# Side-chain replacements in a minibinder against a Colwellia polyketide cyclase/dehydrase

The target was a polyketide cyclase/dehydrase from Colwellia.

Target sequence: MIYLVRLMITIEVTQKVLAPAEQVNQVLLDHLQLGRFFNAKFKLIKIQNKGELIGGKGAIRQISIGKIVFEEEIISATNEHICYRIVGNWPVSDHQGDIQLTSFDVDNQTTQLDYVIKFNGPKWLPAFLLKFFVASDISKAMKKLAEHFADRHISVENIA

Starting minibinder: SREARRKDLEQQLAFFEAFLVKVNELQAKAIAALGSAEDERYLAHEGDIKRFVLAYIRRVKKELRDL

Predicted starting complex, target first:
């Protein structure tokens, strides 16, 4: 009898955004407004721990995608990195998301996002299907985030 | 237990219903962009995925009724 070892799903998305890392980070930690970018509903269950960035470490957000409802905790947040995990093991287990923000240019006007998500899906669900849909959702959200800042950047330049 | 099985089946249903929404969105985009034979074959492939998802949903709903 042959036993197959199920590999952890890893999703990697890279996106450049025309804004300083601090501004991008503030938007990413604005949990109640994330529905602008992600196709989901967001509620804030708990604010950050005392002394942390607004929306940072200790914050818990509830996410609803249709009938799928779960919570994510911000494990750590700096101006350069956000780490979060699903509370418990629904809808996936051993979950961790990491967003690295790197300033790219001399004027600090461009940020590169390196977004890595790792998790194990339910055994009854084909891993390739789950990976495809989650990666698609993250990529679309990052594109919307980039468009959000590109539109603001164009508006500022046009005022002069 | 029966209660544990019901919860498991309800979780499976939630996932596949969410997938059905995504498949419908992909199918709608393919129809809106339809302009070649390649698009028509792409649409047929998405129809097969949708048929699989619907059949799975039907089996889970039946099991829930029989539980």
């Amino acid at each position: 009898m042959i036993y197959l070892v199920r590999l952890m799903i890893t999703i990697e998305v890279t996106q450049k955004v025309l804004a300083p890392a601090e501004q991008v980070n503030q938007v990413l930690l604005d949990h109640l407004q994330l529905g602008r970018f992600f196709n989901a509903k967001f509620k804030l269950i708990k604010i950050q721990n005392k002394g942390e960035l607004i929306g940072g470490k200790g914050a818990i957000r509830q996410i609803s995608i249709g009938k799928i409802v779960f919570e994510e905790e911000i494990i750590s947040a700096t101006n350069e990195h956000i780490c979060y995990r699903i509370v418990g093991n629904w809808p996936v287990s051993d979950h961790q998301g990491d967003i690295q923000l790197t300033s790219f240019d001399v004027d600090n006007q461009t940020t590169q996002l390196d977004y890595v998500i790792k998790f194990n899906g339910p055994k009854w669900l084909p891993a390739f299907l789950l990976k495809f849909f989650v990666a698609s959702d993250i990529s679309k959200a990052m594109k919307k985030l980039a468009e959000h800042f590109a539109d603001r950047h164009i508006s500022v330049e046009n005022i002069a | 237990s029966r209660e544990a099985r019901r919860k498991d089946l309800e979780q499976q249903l939630a996932f596949f219903e969410a997938f059905l929404v995504k498949v419908n969105e992909l199918q709608a985009k393919a129809i809106a962009a339809l302009g070649s034979a390649e698009d028509e074959r792409y649409l047929a492939h998405e129809g097969d995925i949708k048929r699989f998802v619907l059949a799975y949903i039907r089996r889970v709903k039946k099991e829930l009724r029989d539980l």

All structures here were computed, and each verdict on binding is a prediction from the modeled interface, not a measurement.

## 1. F15V/F16E

The double replacement F15V/F16E, in the binder's first helix, gave a poorer predicted binder than the start. It exchanged neighboring aromatic rings for a small branched side chain and an acid. Neither design could be placed reliably on the target, so contacts offered no explanation.

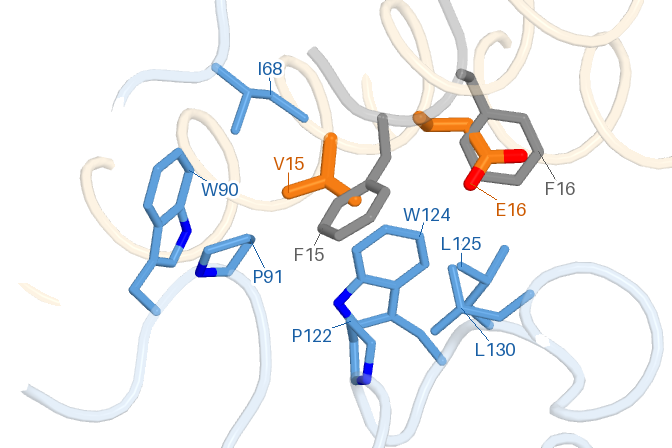
F15V/F16E, with old side chains in gray, new ones in orange and target residues, including Ile68, Trp90 and Trp124, in blue. Here and below, any dashes link polar atoms that lie close in one sampled model; the text counts only contacts that most of the models share.

## 2. Q11S

With Q11S, also in helix 1, predicted affinity fell relative to the start. Serine kept the position polar but shortened its reach. Whether that mattered was unclear, since the binding mode remained uncertain.

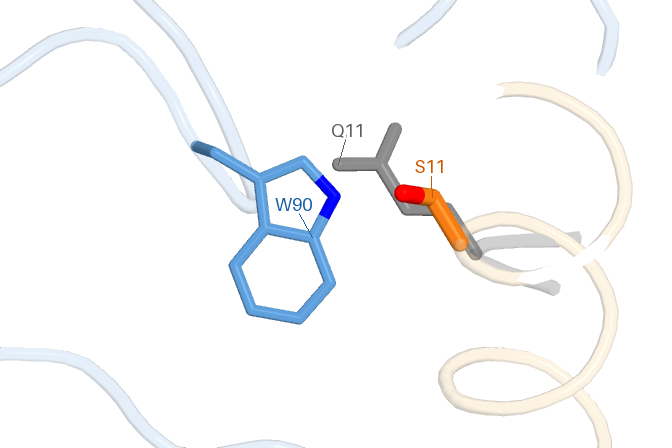
Q11S, shown with target Trp90.

## 3. F15A/F16L

F15A/F16L made the starting design a poorer predicted binder. Both positions stayed nonpolar while losing their rings and some volume. Without a dependable model of the complex, neither replacement could be singled out as the cause.

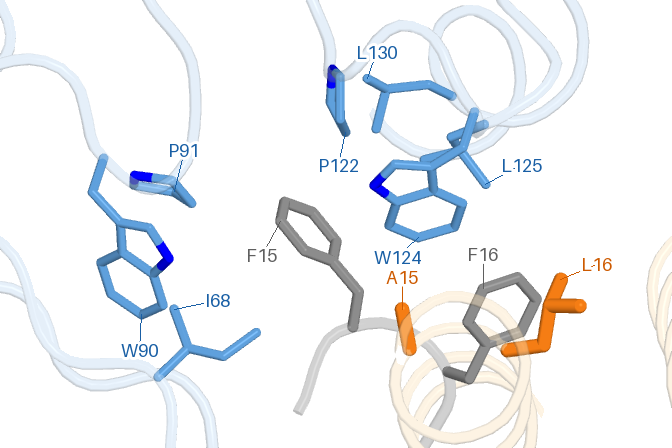
F15A/F16L, with target residues including Ile68, Trp90, Trp124 and Leu125.

## 4. F19Y

The helix 1 replacement F19Y lowered predicted affinity from that of the start. Tyrosine adds a hydroxyl, which is costly to bury without a partner, but the binder's placement was too uncertain to test that explanation.

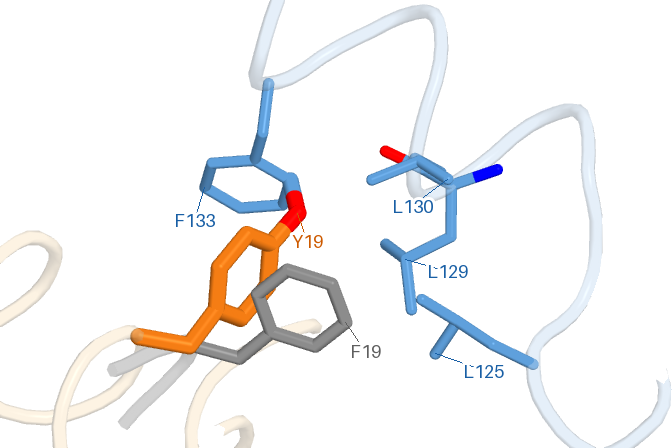
F19Y, with target Leu125, Leu129, Leu130 and Phe133.

## 5. V23Y

Carrying V23Y, the next variant was a poorer predicted binder than the start. A compact helix 1 side chain became a large aromatic one, and no trustworthy contacts were available for either.

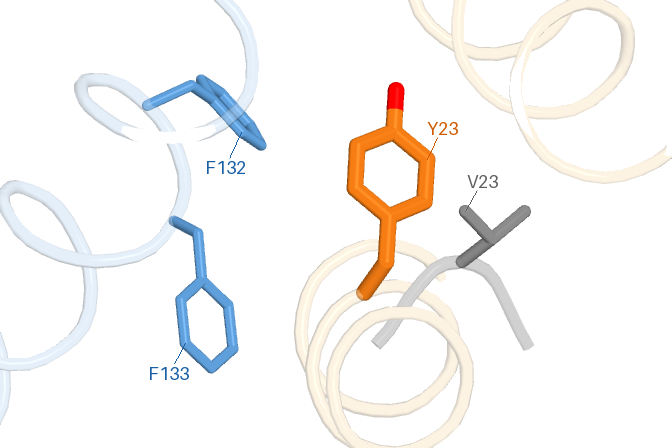
V23Y, drawn alongside target Phe132 and Phe133.

## 6. Q12D/E17D

Q12D/E17D put two aspartates into helix 1, and predicted affinity fell. Aspartate generally favors helices less than glutamine or glutamate does, which may have contributed, although no settled binding mode supported that inference. The start remained the incumbent, meaning the best design so far.

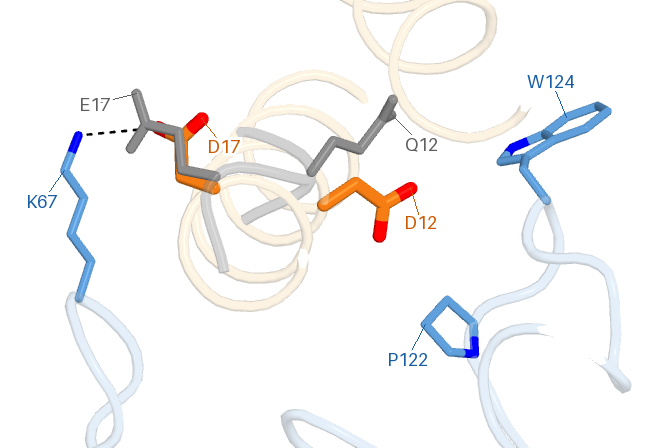
Q12D/E17D, with target Lys67, Pro122 and Trp124.

## 7. F19L/L26K

After F19L/L26K, predicted affinity was essentially unchanged, and the start was kept. The pair trimmed one hydrophobic side chain in helix 1 and made another charged. With both designs lacking a clear position on the target, the tie revealed little about either site.

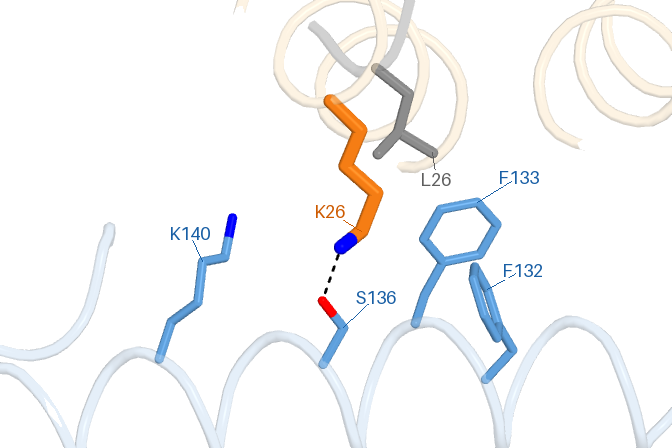
L26K, with target Phe132, Phe133, Ser136 and Lys140.

## 8. F15V

F15V on its own raised predicted affinity sharply and became the incumbent. The binder now had a well-defined placement, with its Val15 nestled against target Ile68, Trp90, Trp124 and Leu125. A plausible reading is that this hydrophobic cluster accommodated a compact side chain more easily than a phenyl ring.

Variant 1 differed from this design only by F16E, so glutamate at binder position 16 had more than canceled the benefit of valine.

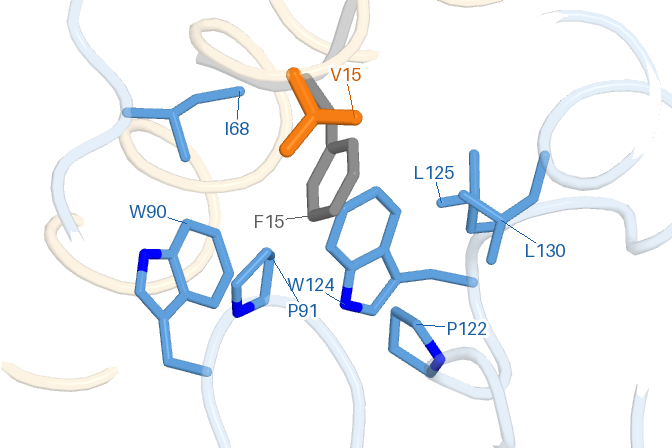
F15V, with target residues including Ile68, Trp90, Trp124 and Leu125.

## 9. F19L/Y56R

Adding F19L/Y56R to the F15V incumbent left predicted affinity about level, and the pair was not retained. Binder Phe19 had touched target Leu125, Leu129, Leu130 and Phe133, whereas leucine reached only Phe133. In helix 2, Tyr56 had rested on target Pro126 and Leu129; arginine instead hydrogen-bonded to the backbone of target Trp124.

Binder Phe52 took over the contacts with Pro126 and Leu129, and binder Leu26 met Phe133. These gains may have offset the losses, which included some packing by binder Val15, Phe16 and Ile49.

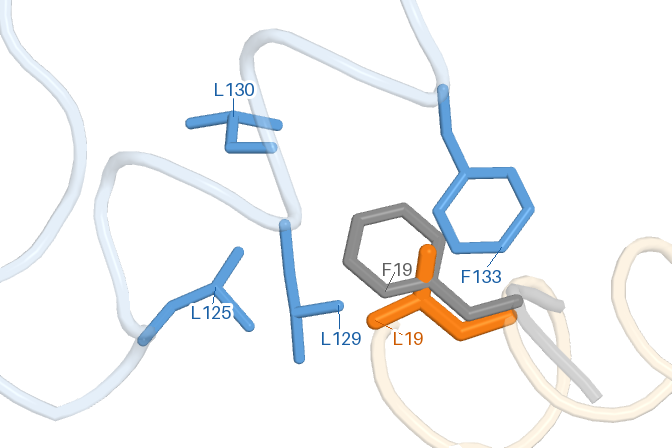
F19L, shown with target Leu125, Leu129, Leu130 and Phe133.

## 10. A14L/K22L

A14L/K22L, in helix 1, produced a far poorer predicted binder than the incumbent. Binder Ala14 had only grazed target Lys67 and Ile68, and leucine there leaned on Lys67. Binder Lys22 had lain against target Phe133 while forming a salt bridge with target Asp137; Leu22 kept only the Phe133 contact.

Losing the charge pair was a likely cost, although the two replacements were not separated. Binder Val53 also lost its hold on target Leu129 and Phe133.

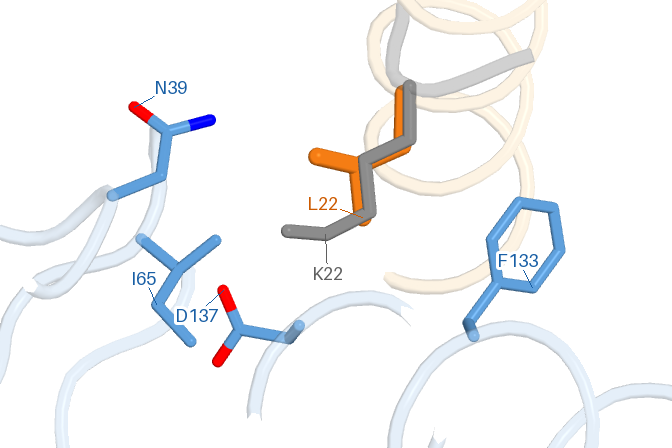
K22L, with target Asn39, Ile65, Phe133 and Asp137.

## 11. F16V/F52Y

With F16V/F52Y, one replacement in each helix, predicted affinity fell steeply. Binder Phe16 had spanned target Trp124, Leu125 and Pro126, but valine reached only Trp124. At binder position 52, tyrosine met target Pro126 and Leu129 where phenylalanine had met Phe128, and binder Tyr56 shifted away from that pair to target Trp124.

Reduced coverage at position 16 could explain the fall, but so could the new hydroxyl and the rearranged helix 2 contacts.

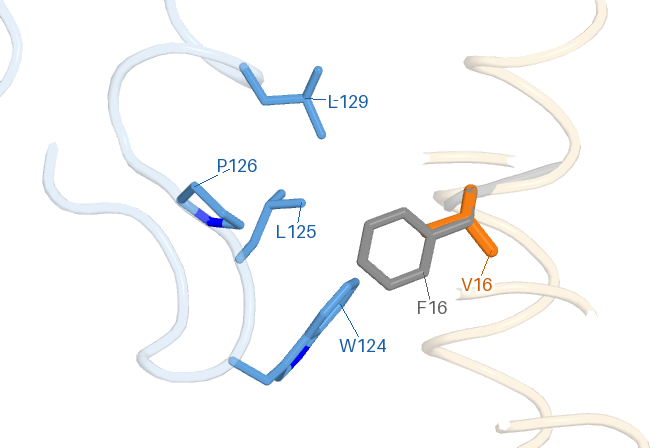
F16V, with target Trp124, Leu125, Pro126 and Leu129.

## 12. F16E/F19M

The F16E/F19M variant was a much poorer predicted binder than the incumbent. The two binder phenylalanines had covered a hydrophobic stretch of the target between Trp124 and Phe133, and without them the binder could no longer be placed reliably. Glutamate was the stronger suspect, since a charge suits that surface badly and comparing variants 1 and 8 had already isolated its cost.

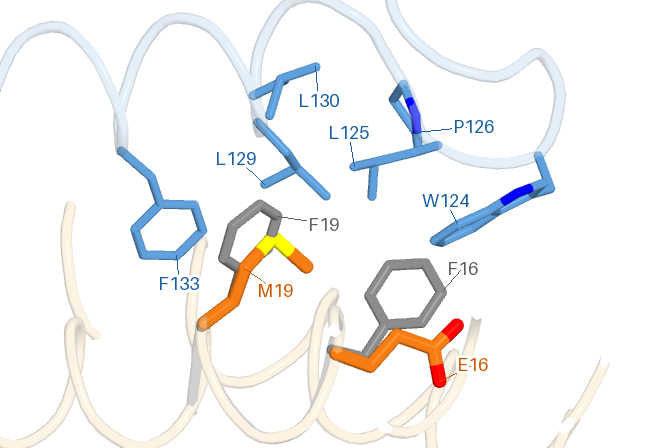
F16E/F19M, with target Trp124, Leu125, Pro126, Leu129, Leu130 and Phe133.

## 13. F19M/K29E

When F19M/K29E was introduced, predicted affinity rose, and both replacements joined F15V in the incumbent. Binder Met19, long and flexible, preserved phenylalanine's contacts with target Leu125, Leu129, Leu130 and Phe133. Farther along helix 1, Lys29 had had no consistent partner, whereas Glu29 formed a salt bridge with target Lys140.

The new charge pair was the more obvious source of the gain, though neither replacement was tested alone. Methionine's fit here also pointed back to F16E as the problem in variant 12.

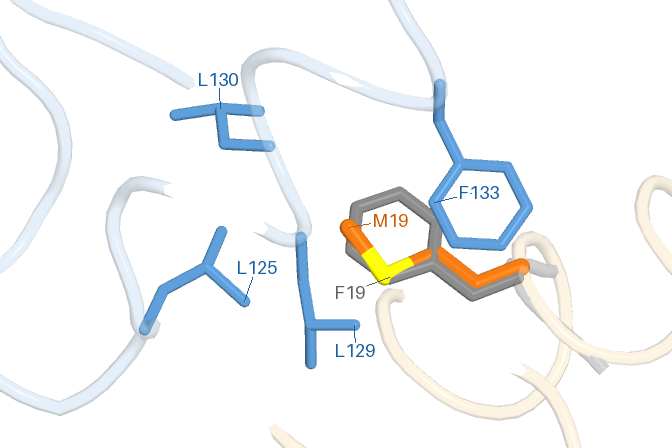
F19M, drawn with target Leu125, Leu129, Leu130 and Phe133.

## 14. Q11F/Q12F

Q11F/Q12F caused a large fall in predicted affinity from the new incumbent. Binder Gln11 and Gln12 had rested on target Trp90 and Trp124, respectively. The phenylalanines kept those partners, and Phe11 additionally reached target Ile68 and Trp124.

Elsewhere, binder Glu25 lost its hydrogen bond to target Asn39. The bulkier rings may have shifted helix 1, but the contacts alone did not explain so large a fall.

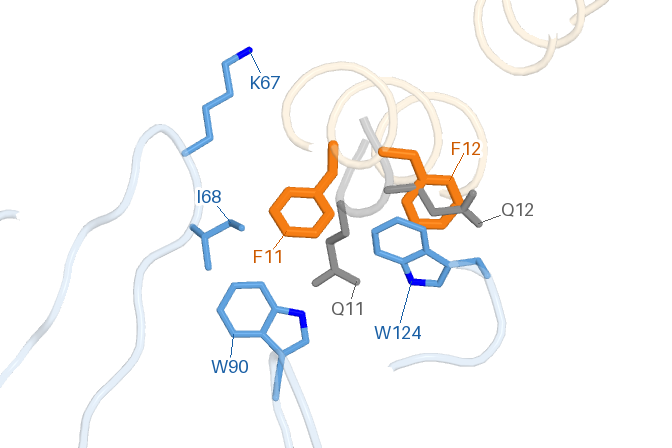
Q11F/Q12F, with target Lys67, Ile68, Trp90 and Trp124.

## 15. V15F/L26S

V15F/L26S turned the incumbent into a far poorer predicted binder. The restored Phe15 touched all of valine's partners plus target Pro91 and Pro122. Binder Leu26 had sat against target Phe132 and Lys140, and serine exchanged that packing for a hydrogen bond to Lys140. Binder Lys22 also gained a hydrogen bond to the backbone of target Asn39.

Given variant 8, the ring's extra contacts probably reflected crowding, although the loss of leucine may have added to the cost.

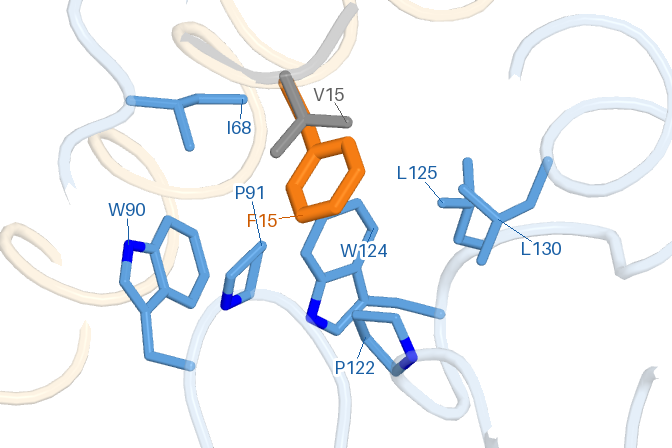
V15F, with target residues including Ile68, Trp90, Pro91, Pro122 and Trp124.

## 16. E46V/Y56N

The helix 2 pair E46V/Y56N gave a better predicted binder and was carried forward. Binder position 46 only brushed target Phe132, whether as glutamate or valine. Asn56 gave up tyrosine's contacts with target Pro126 and Leu129, which binder Phe52 picked up, while binder Val15 lost touch with target Leu125.

Removing a charge near an aromatic surface may have helped, as may making room for Phe52. However, Phe52 had gained the same contacts in variants 9 and 10 with no rise in predicted affinity, so the cause remained uncertain.

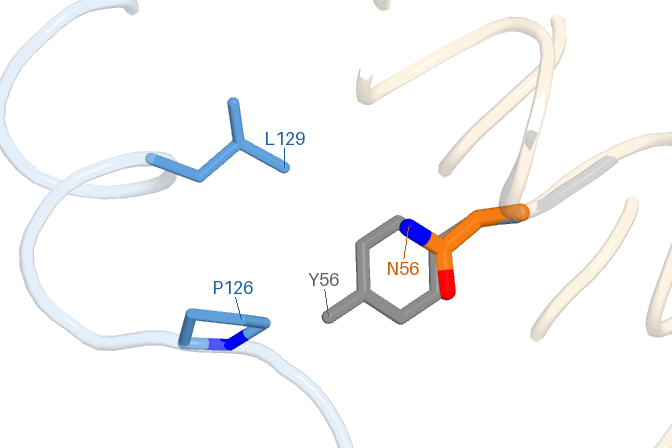
Y56N, with target Pro126 and Leu129.

## 17. A37D/A55K

A37D/A55K made no appreciable difference to predicted affinity, so the incumbent stood. Neither helix 2 position engaged the target consistently before or after, which probably explained why the added charges were tolerated.

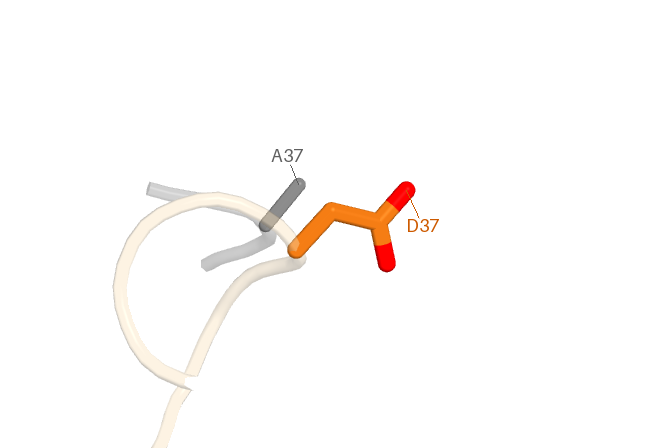
A37D, with no target residue near enough to be drawn.

## The best design and what the predictions favor

Variant 16, carrying F15V/F19M/K29E/E46V/Y56N, was the best overall and a far better predicted binder than the start.

Final sequence: SREARRKDLEQQLAVFEAMLVKVNELQAEAIAALGSAEDERYLAHVGDIKRFVLANIRRVKKELRDL

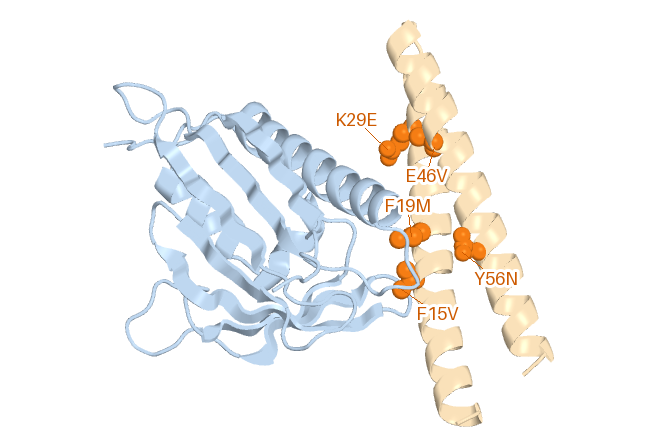
The whole final complex, with the target in pale blue, the binder in pale orange and side chains that differ from the start as orange spheres.

The predictions favor a hydrophobic center with carefully sized side chains. Binder position 15 wants a compact residue such as valine against target Ile68, Trp90 and Trp124. Position 16 fared best as phenylalanine, covering target Trp124, Leu125 and Leu129, while methionine at 19 spanned target Leu125, Leu129, Leu130 and Phe133. Binder Val23, Leu26, His45, Ile49, Phe52 and Val53 completed the modeled packing around target Phe128, Leu129, Phe132 and Phe133, though their individual preferences were less well tested.

Around that center, the predictions favor matched polar partners: binder Lys22 with target Asp137, binder Glu29 with target Lys140, and binder Glu25 with target Asn39. Position 56 needed no lasting target contact, and positions 37 and 55 accepted charges.

The clearest things to avoid are phenylalanine at binder position 15 and glutamate at 16. Paired replacements also argue, less directly, against shrinking Phe16, removing the charge at 22, or placing aromatic rings at both 11 and 12. Touching more of this target did not by itself raise predicted affinity.